The target is a DUF4936 family protein from Nevskiaceae.

Target sequence: MKVIASPSLYVYYRISEAKAETARGAAARLADLLAAQRIERPRLMRRPEANAQGQQTWMEVYERWDPSWLTTLDRAVTDSGLGALIEGSRHLELFLDLPSSEQGDAT

Starting minibinder sequence: HREREREREREREELLKKYMLENVLVQTQSMVQGIEEGKKLVMKGLKAIKANNLKEVKKIFKKLKKILKTKKPDLWQKVKGRYADAEAIMQ

Modelled complex:
């Protein structure tokens, strides 16, 4: 028996606070484009504070990431208009879940 | 039961190696944005990892390294350690 969890993909970038409302609309379109391709909508979050330059840090989380989604995601970022609103670089990283000791419940 | 435990550990180690290689490729994707050859190589690399074609994976990493050194030298400096780790995994 194997229990192998797929990694999560974390995507993070900066959004000007002045453009945040427009970017929220673009992120909703991104999620819709992904859903149309059978990719689950990401969880979208941000840091509580903006930086000194008035930029928010946003994070998209894709659980159980499938590498074959990468082309679709790249296209959706462009087609949603979100890519044009991102300040600087868009960063992608994979993370593995850390198993909880409570999940080892053989008693 | 010791045989099954060793088999599970080998499977876990191999899966971790694949995820580590995939992570370098997904991090590379944003660095080669606007470079069509680079984007195609990232996707070929992900497919080669899935197919367990390590020889092809090594070839693709070598090509991506050259692209980054040539066209994105500042980003290469930030990522070169991750490429070295990937090459070590593929030994």
């Amino acid at each position: 028996m194997k229990v192998i969890a797929s990694p999560s993909l974390y995507v993070y970038y900066r959004i000007s606070e002045a453009k945040a409302e427009t970017a929220r609309g673009a992120a909703a379109r991104l999620a819709d484009l992904l859903a149309a391709q059978r990719i689950e909508r990401p969880r979208l979050m941000r840091r509580p504070e903006a930086n000194a330059q008035g930029q928010q840090t946003w994070m998209e989380v894709y659980e159980r990431w499938d590498p074959s989604w990468l082309t679709t995601l790249d296209r959706a970022v462009t087609d949603s208009g979100l890519g044009a609103l991102i300040e600087g670089s868009r960063h992608l990283e994979l993370f593995l879940d850390l198993p909880s000791s409570e999940q080892g419940d053989a008693t | 039961h010791r045989e099954r435990e060793r088999e599970r550990e080998r499977e876990r180690e191999e899966l971790l190696k694949k995820y580590m290689l995939e992570n370098v490729l997904v991090q590379t994707q944003s660095m080669v944005q606007g470079i069509e050859e680079g984007k195609k190589l990232v996707m070929k690399g992900l497919k080669a990892i899935k197919a367990n074609n390590l020889k092809e994976v090594k070839k693709i990493f070598k090509k991506l390294k050259k692209i980054l050194k040539t066209k994105k030298p500042d980003l290469w400096q930030k990522v070169k350690g991750r490429y070295a780790d990937a090459e070590a995994i593929m030994q």

All structures and effects on binding described here are computed predictions, and none is an experimental measurement.

## Round 1: V26F

Val26, in the binder's first helix, rests against Leu94 on a strand of the target. V26F replaces its small branched side chain with an aromatic ring. The result is a large predicted loss relative to the starting design, and valine stays. The altered binder cannot be placed reliably on the target, so there are no new contacts to interpret. One plausible explanation is that the ring is too bulky for the space between the helix and the target.

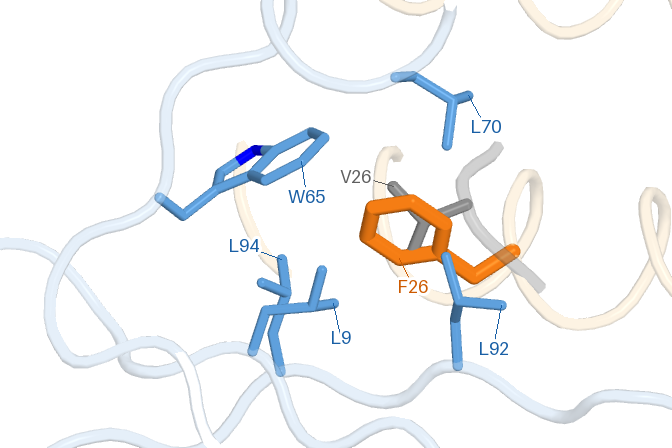
V26F, with the old side chain in gray, the new one in orange, and target residues Leu9, Trp65, Leu70, Leu92 and Leu94 in blue. Throughout, dashed lines are the polar contacts of just the one model drawn; a bond that most other predictions lack is treated as absent in the text.

## Round 2: R8L

R8L puts a hydrophobic residue into the highly charged early part of helix 1, where the binder's Arg8 has no lasting contact with the target. Predicted binding is essentially unchanged, and the change is not kept. The leucine reaches target Met1, and binder Val26 picks up a contact with target Trp65. Met1 lies at the very end of its chain, where a contact may be too exposed or mobile to add much.

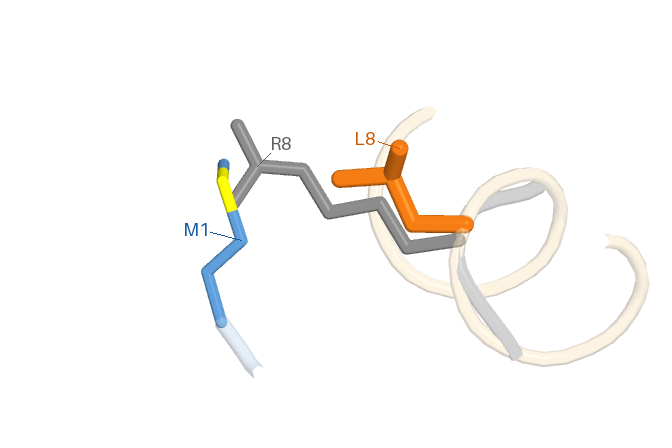
R8L shown with Met1 of the target.

## Round 3: Q29Y

Gln29, late in binder helix 1, lies against Leu70 on a target helix. Q29Y exchanges its flexible amide side chain for a phenol ring. This is predicted to strengthen binding, and the variant becomes the best design so far.

Tyr29 keeps the contact with target Leu70 and extends to Asp74, which it both touches and hydrogen bonds. Elsewhere, binder Glu22 gains a hydrogen bond to target Trp65, binder Val26 meets the same tryptophan, and binder Ser30 bonds to the backbone of target Leu92. The broad, rigid ring probably covers the target helix better than glutamine does, and it may help settle its neighbours into place.

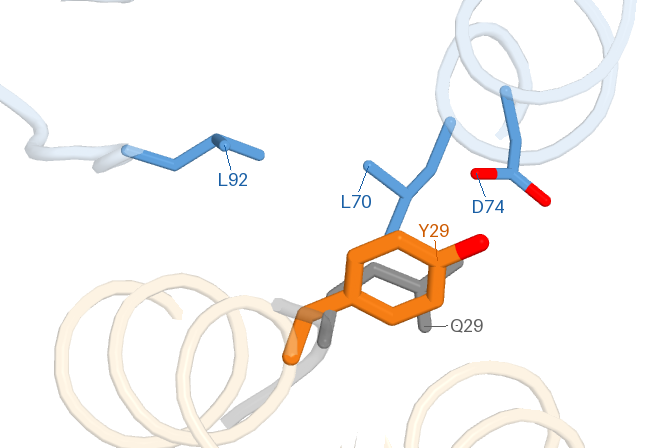
Q29Y beside target residues Leu70, Asp74 and Leu92.

## Round 4: Y19F

Tyr19 in binder helix 1 contacts Ile4, Pro7 and Leu96, all in loops of the target. Y19F removes only its hydroxyl group. The change is expected neither to help nor to hurt, so tyrosine remains. Phenylalanine retains the same partners and adds target Ser6, which suggests that the hydroxyl contributes little in this design.

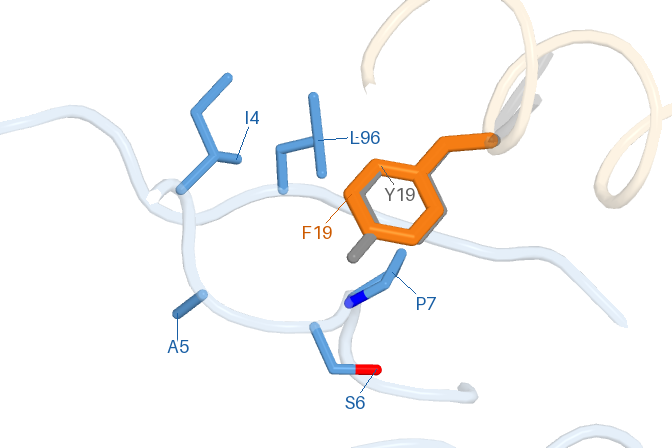
Y19F among target residues Ile4, Ala5, Ser6, Pro7 and Leu96.

## Round 5: Y19T

Y19T removes the whole ring that the binder sets against target Ile4, Pro7 and Leu96, leaving a short polar side chain. Predicted binding stays level, and the change is not adopted.

Thr19 touches target Leu94 and Leu96, and nearby contacts rearrange. Binder Arg12 trades target Ile4 for Pro99, binder Leu16 trades Ile4 for Leu96, and binder Leu15 also reaches Leu96. The hydrogen bond from binder Glu22 to target Trp65 disappears. The neighbouring leucines may make up for the missing ring.

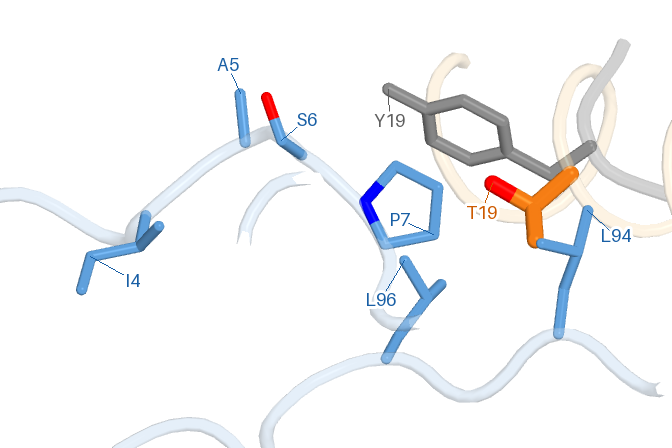
Y19T with the target's Ile4 to Pro7 segment, Leu94 and Leu96.

## Round 6: K39R

From the binder's second helix, Lys39 forms a salt bridge with target Asp74. K39R keeps the positive charge but spreads it over a guanidinium group. There is no appreciable predicted gain or loss, and lysine is retained. Arginine makes the same salt bridge, so either cation appears to suit the aspartate.

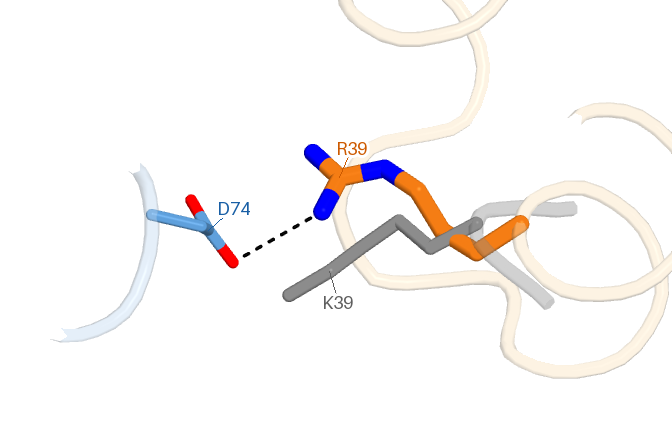
K39R next to Asp74 of the target.

## Round 7: L15I

Leu15 of binder helix 1 leans on target Ile4, and L15I moves the branch point of its side chain while preserving its size. The effect on predicted binding is negligible, so the best design so far stands. Isoleucine meets the same target residue, suggesting that this hydrophobic contact does not depend on an exact shape.

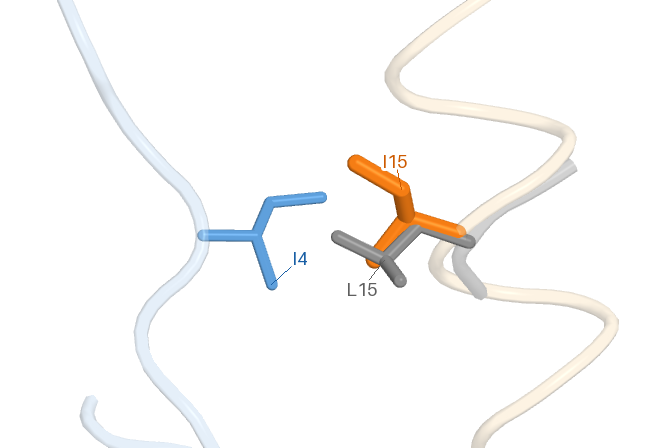
L15I alongside target Ile4.

## Round 8: E9T

Glu9, early in binder helix 1, has no consistent partner on the target. E9T shortens it and removes its charge. The prediction is much the same as before, and the change is set aside. Threonine also finds no regular partner, as would be expected of a position outside the interface.

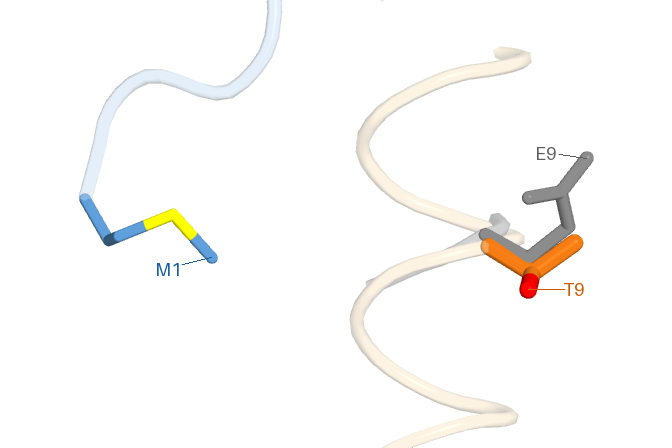
E9T shown with target Met1.

## Round 9: Q27H

Gln27 in binder helix 1 only grazes Leu92 and Glu93 on the target strand. Q27H replaces its amide with an imidazole ring. Binding is predicted to hold steady, and glutamine stays. His27 forms a hydrogen bond to target Glu93, as does binder Asn23. Such bonds may bring little net benefit because they replace bonds that the same groups would otherwise make with water.

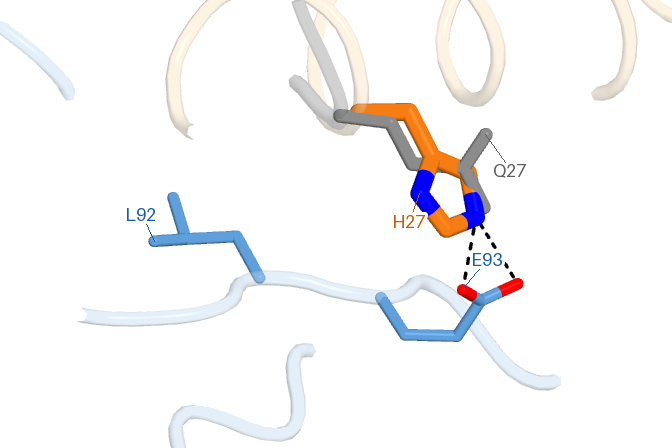
Q27H beside target residues Leu92 and Glu93.

## Round 10: E22D

Glu22, in binder helix 1, is hydrogen bonded to Trp65 in a target loop. E22D shortens the side chain by one carbon and keeps its negative charge. The change is neutral for predicted binding and is not carried forward. Asp22 lacks the bond and merely brushes target Trp65, Pro67 and Leu94. As in round 5, the bond to the tryptophan seems dispensable.

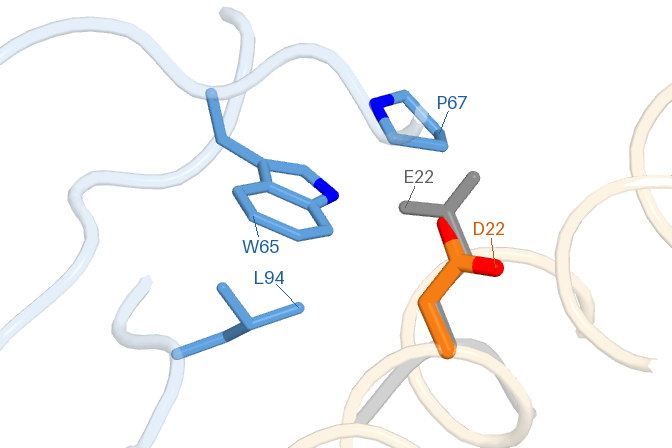
E22D with target residues Trp65, Pro67 and Leu94.

## Round 11: E22R

E22R replaces the same binder glutamate, the partner of target Trp65, with a longer and positively charged side chain. This is expected to hurt binding, and Glu22 is retained.

Arg22 makes only a glancing contact with target Leu94. Farther away, binder Arg12 loses target Ile4, and binder Ser30 loses its bond to the backbone of target Leu92. Since aspartate gives up the tryptophan bond at no evident cost, the likelier cause is that arginine's charge or bulk disturbs the seating of the helix.

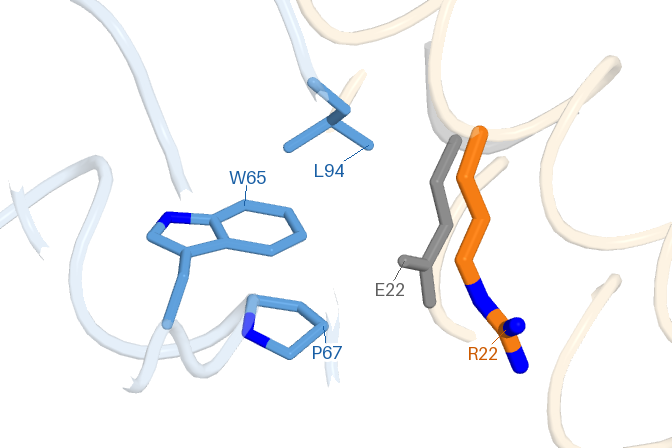
E22R with Trp65, Pro67 and Leu94 of the target.

## Round 12: S30E

Near the end of binder helix 1, Ser30 hydrogen bonds to the backbone of target Arg90 and Leu92. S30E substitutes a longer, negatively charged side chain. The outcome is a predicted gain, and S30E joins Q29Y in the best design so far.

Glu30 gives up the backbone bonds, lies along both target residues and forms a salt bridge with Arg90. The charge pairing and added side-chain contact probably outweigh what is lost, which again includes the bond between binder Glu22 and target Trp65.

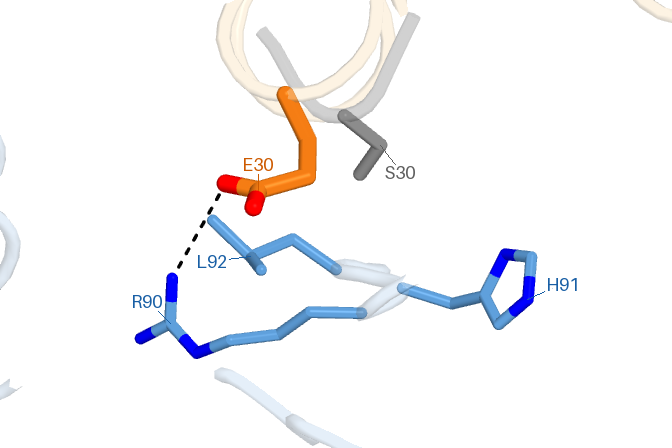
S30E beside target residues Arg90, His91 and Leu92.

## Round 13: E11V

E11V places a small hydrophobic residue in binder helix 1 where Glu11 makes no sustained contact with the target. Predicted binding hardly moves, and glutamate is kept. Valine does not engage the target either, so its nonpolar surface presumably goes unused.

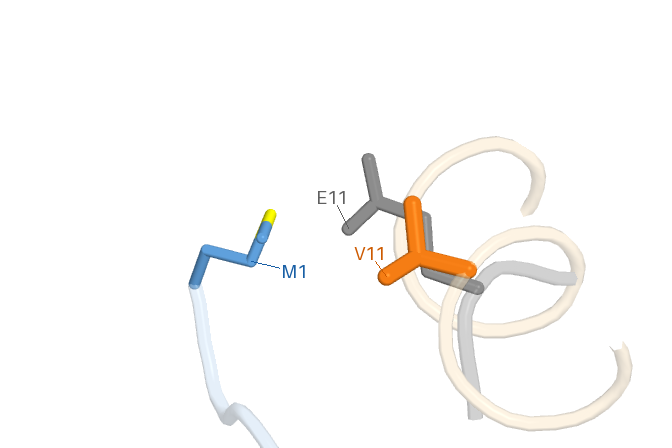
E11V shown with Met1 of the target.

## Round 14: N23E

Asn23 in binder helix 1 sits against target Leu94 and hydrogen bonds to its backbone. N23E exchanges the neutral amide for a carboxylate with greater reach. The change is predicted to strengthen binding and is added to the best design so far.

Glu23 makes the same kinds of contact with target Leu94, so its own partners do not explain the gain. Nearby, however, binder Gln27 now bonds to the backbone of target Leu92, and binder Tyr29 extends to target Thr71. The longer side chain may let the helix sit more favorably, and a charged group may also accept a better hydrogen bond from the backbone.

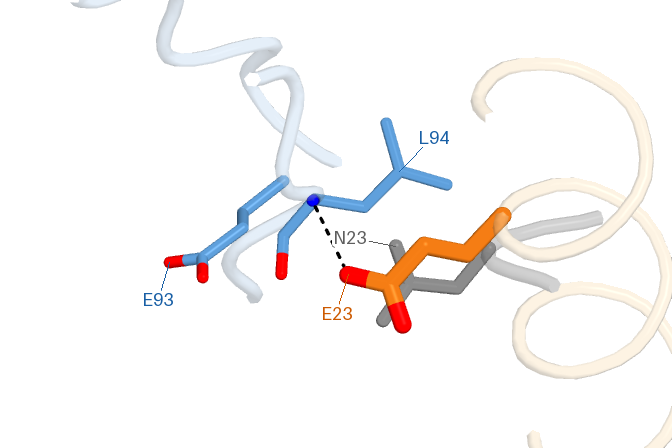
N23E next to target residues Glu93 and Leu94.

## Round 15: F61M

Phe61 lies in the binder's third helix, away from the target. F61M swaps its ring for a flexible hydrophobic chain. No real difference in binding is predicted, and phenylalanine stays. Methionine is also out of contact with the target, and any effect on the binder's own fold apparently does not reach the interface.

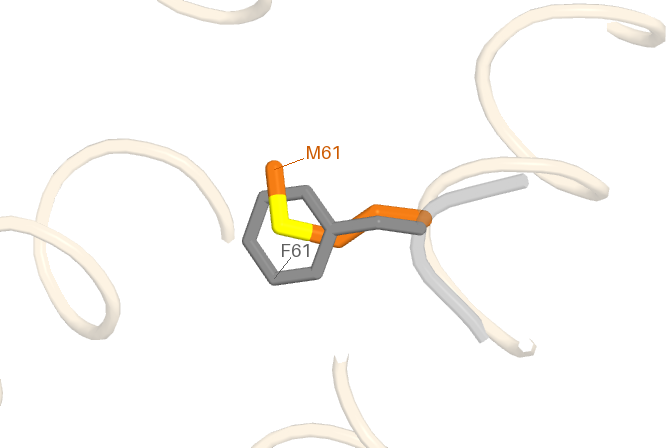
F61M, with no target residue near enough to be drawn.

## Round 16: H1R

His1, in the loop that begins the binder, has no stable contact with the target. H1R gives this position a firmly positive side chain. The variant is on a par with the best design so far in predicted binding and does not replace it. Arginine gains no lasting partner, probably because it is too far from the binding surface.

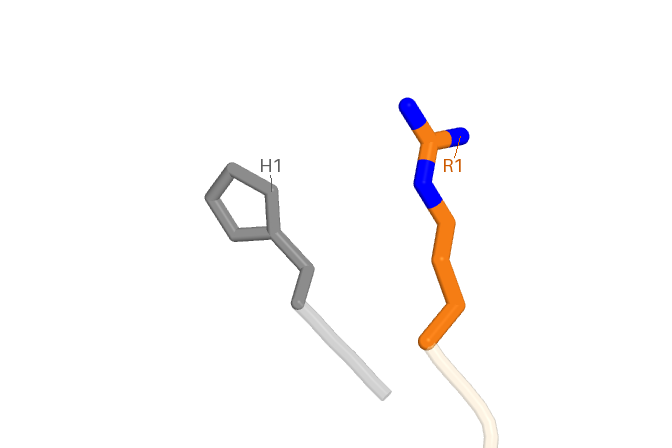
H1R, with no target residue close enough to appear.

## Round 17: Y19F

Y19F is now made in a binder that also carries S30E and N23E, where Tyr19 rests on target Pro7 and Leu96. Here, removing the hydroxyl is predicted to weaken binding greatly, and tyrosine is kept.

No dependable arrangement of the complex emerges, so contacts cannot explain the contrast with the neutral result of round 4. The intervening changes may have altered how this part of the helix sits, or the prediction itself may be unstable for this sequence. A change tolerated in one design evidently need not be tolerated in a close relative.

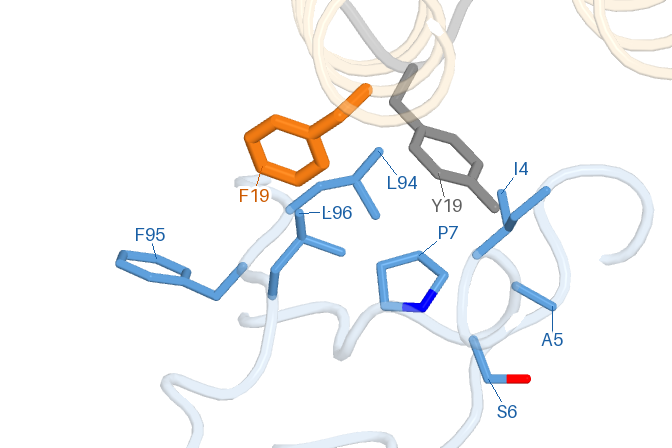
Y19F with the target segments Ile4 to Pro7 and Leu94 to Leu96.

## Round 18: Y19A

Y19A cuts the same binder tyrosine, with its contacts to target Pro7 and Leu96, down to a methyl group. Predicted binding is about the same, and the change is not taken up.

Ala19 still touches target Leu96, which binder Leu16 now also reaches, while binder His1 meets target Thr107. As with threonine, a neighbouring leucine may compensate for the ring. Because alanine has no hydroxyl either, the loss in round 17 cannot simply reflect a need for that group.

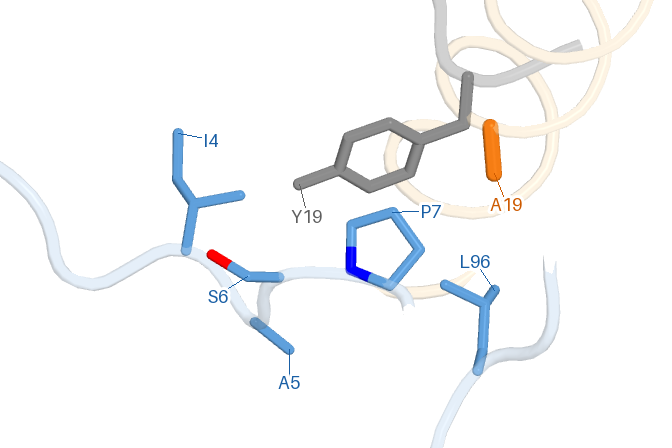
Y19A among target residues Ile4, Ala5, Ser6, Pro7 and Leu96.

## Round 19: Y29F

Binder Tyr29 covers Leu70, Thr71 and Asp74 on the target helix and hydrogen bonds to the aspartate. Y29F removes its hydroxyl. This is expected to make little difference to binding, and tyrosine remains. Phe29 loses the bond but covers the same residues, which suggests that the predicted gain in round 3 comes mainly from the ring.

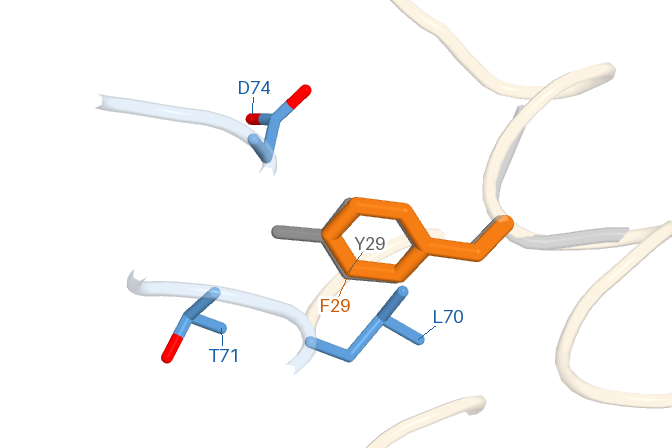
Y29F beside target residues Leu70, Thr71 and Asp74.

## The final design and what the target favors

The best design overall carries Q29Y, S30E and N23E, all in helix 1. Together they give a large predicted gain over the starting design, and the interface is modelled with confidence.

Final sequence: HREREREREREREELLKKYMLEEVLVQTYEMVQGIEEGKKLVMKGLKAIKANNLKEVKKIFKKLKKILKTKKPDLWQKVKGRYADAEAIMQ

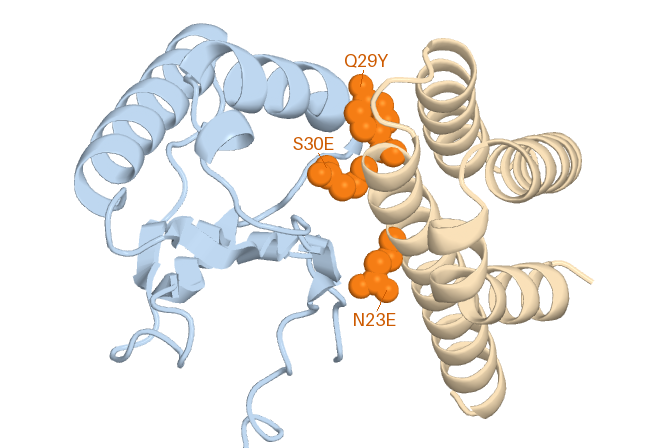
The whole final complex, with the target in pale blue, the binder in pale orange and the side chains that differ from the start as orange spheres.

The predictions favor a binder helix that engages both the target's Arg90 to Leu94 segment and its Pro67 to Asp74 helix. Along the first of these, they prefer glutamate at binder position 23, bonded to the backbone of target Leu94, and at position 30, paired with target Arg90. Between them, binder Gln27 bonds to the backbone of target Leu92. Against the target helix, they favor an aromatic ring at binder position 29, where tyrosine and phenylalanine serve about equally. Binder position 26, which meets target Leu70 and Leu92, appears to suit a compact hydrophobic residue such as valine.

Other contacts support this core. Target Asp74 pairs with a positive residue at binder position 39, either lysine or arginine, and also hydrogen bonds to binder Gln33. In helix 2, binder Met43 covers target Leu70 and Thr71, and binder Leu46 covers target Pro67, although alternatives at positions 33, 43 and 46 are untested. The contacts with the target's loops look more permissive, since binder position 15 accepts isoleucine and position 19 accepts threonine or alanine. The changes tried at binder positions 1, 8, 9, 11 and 61 offer no predicted benefit.

The predictions argue against a bulky ring at binder position 26, arginine at position 22, and phenylalanine at position 19 once Glu23 and Glu30 are present. They also give little reason to pursue a hydrogen bond for its own sake, as those from binder positions 22, 27 and 29 to target Trp65, Glu93 and Asp74, respectively, come or go with little predicted effect.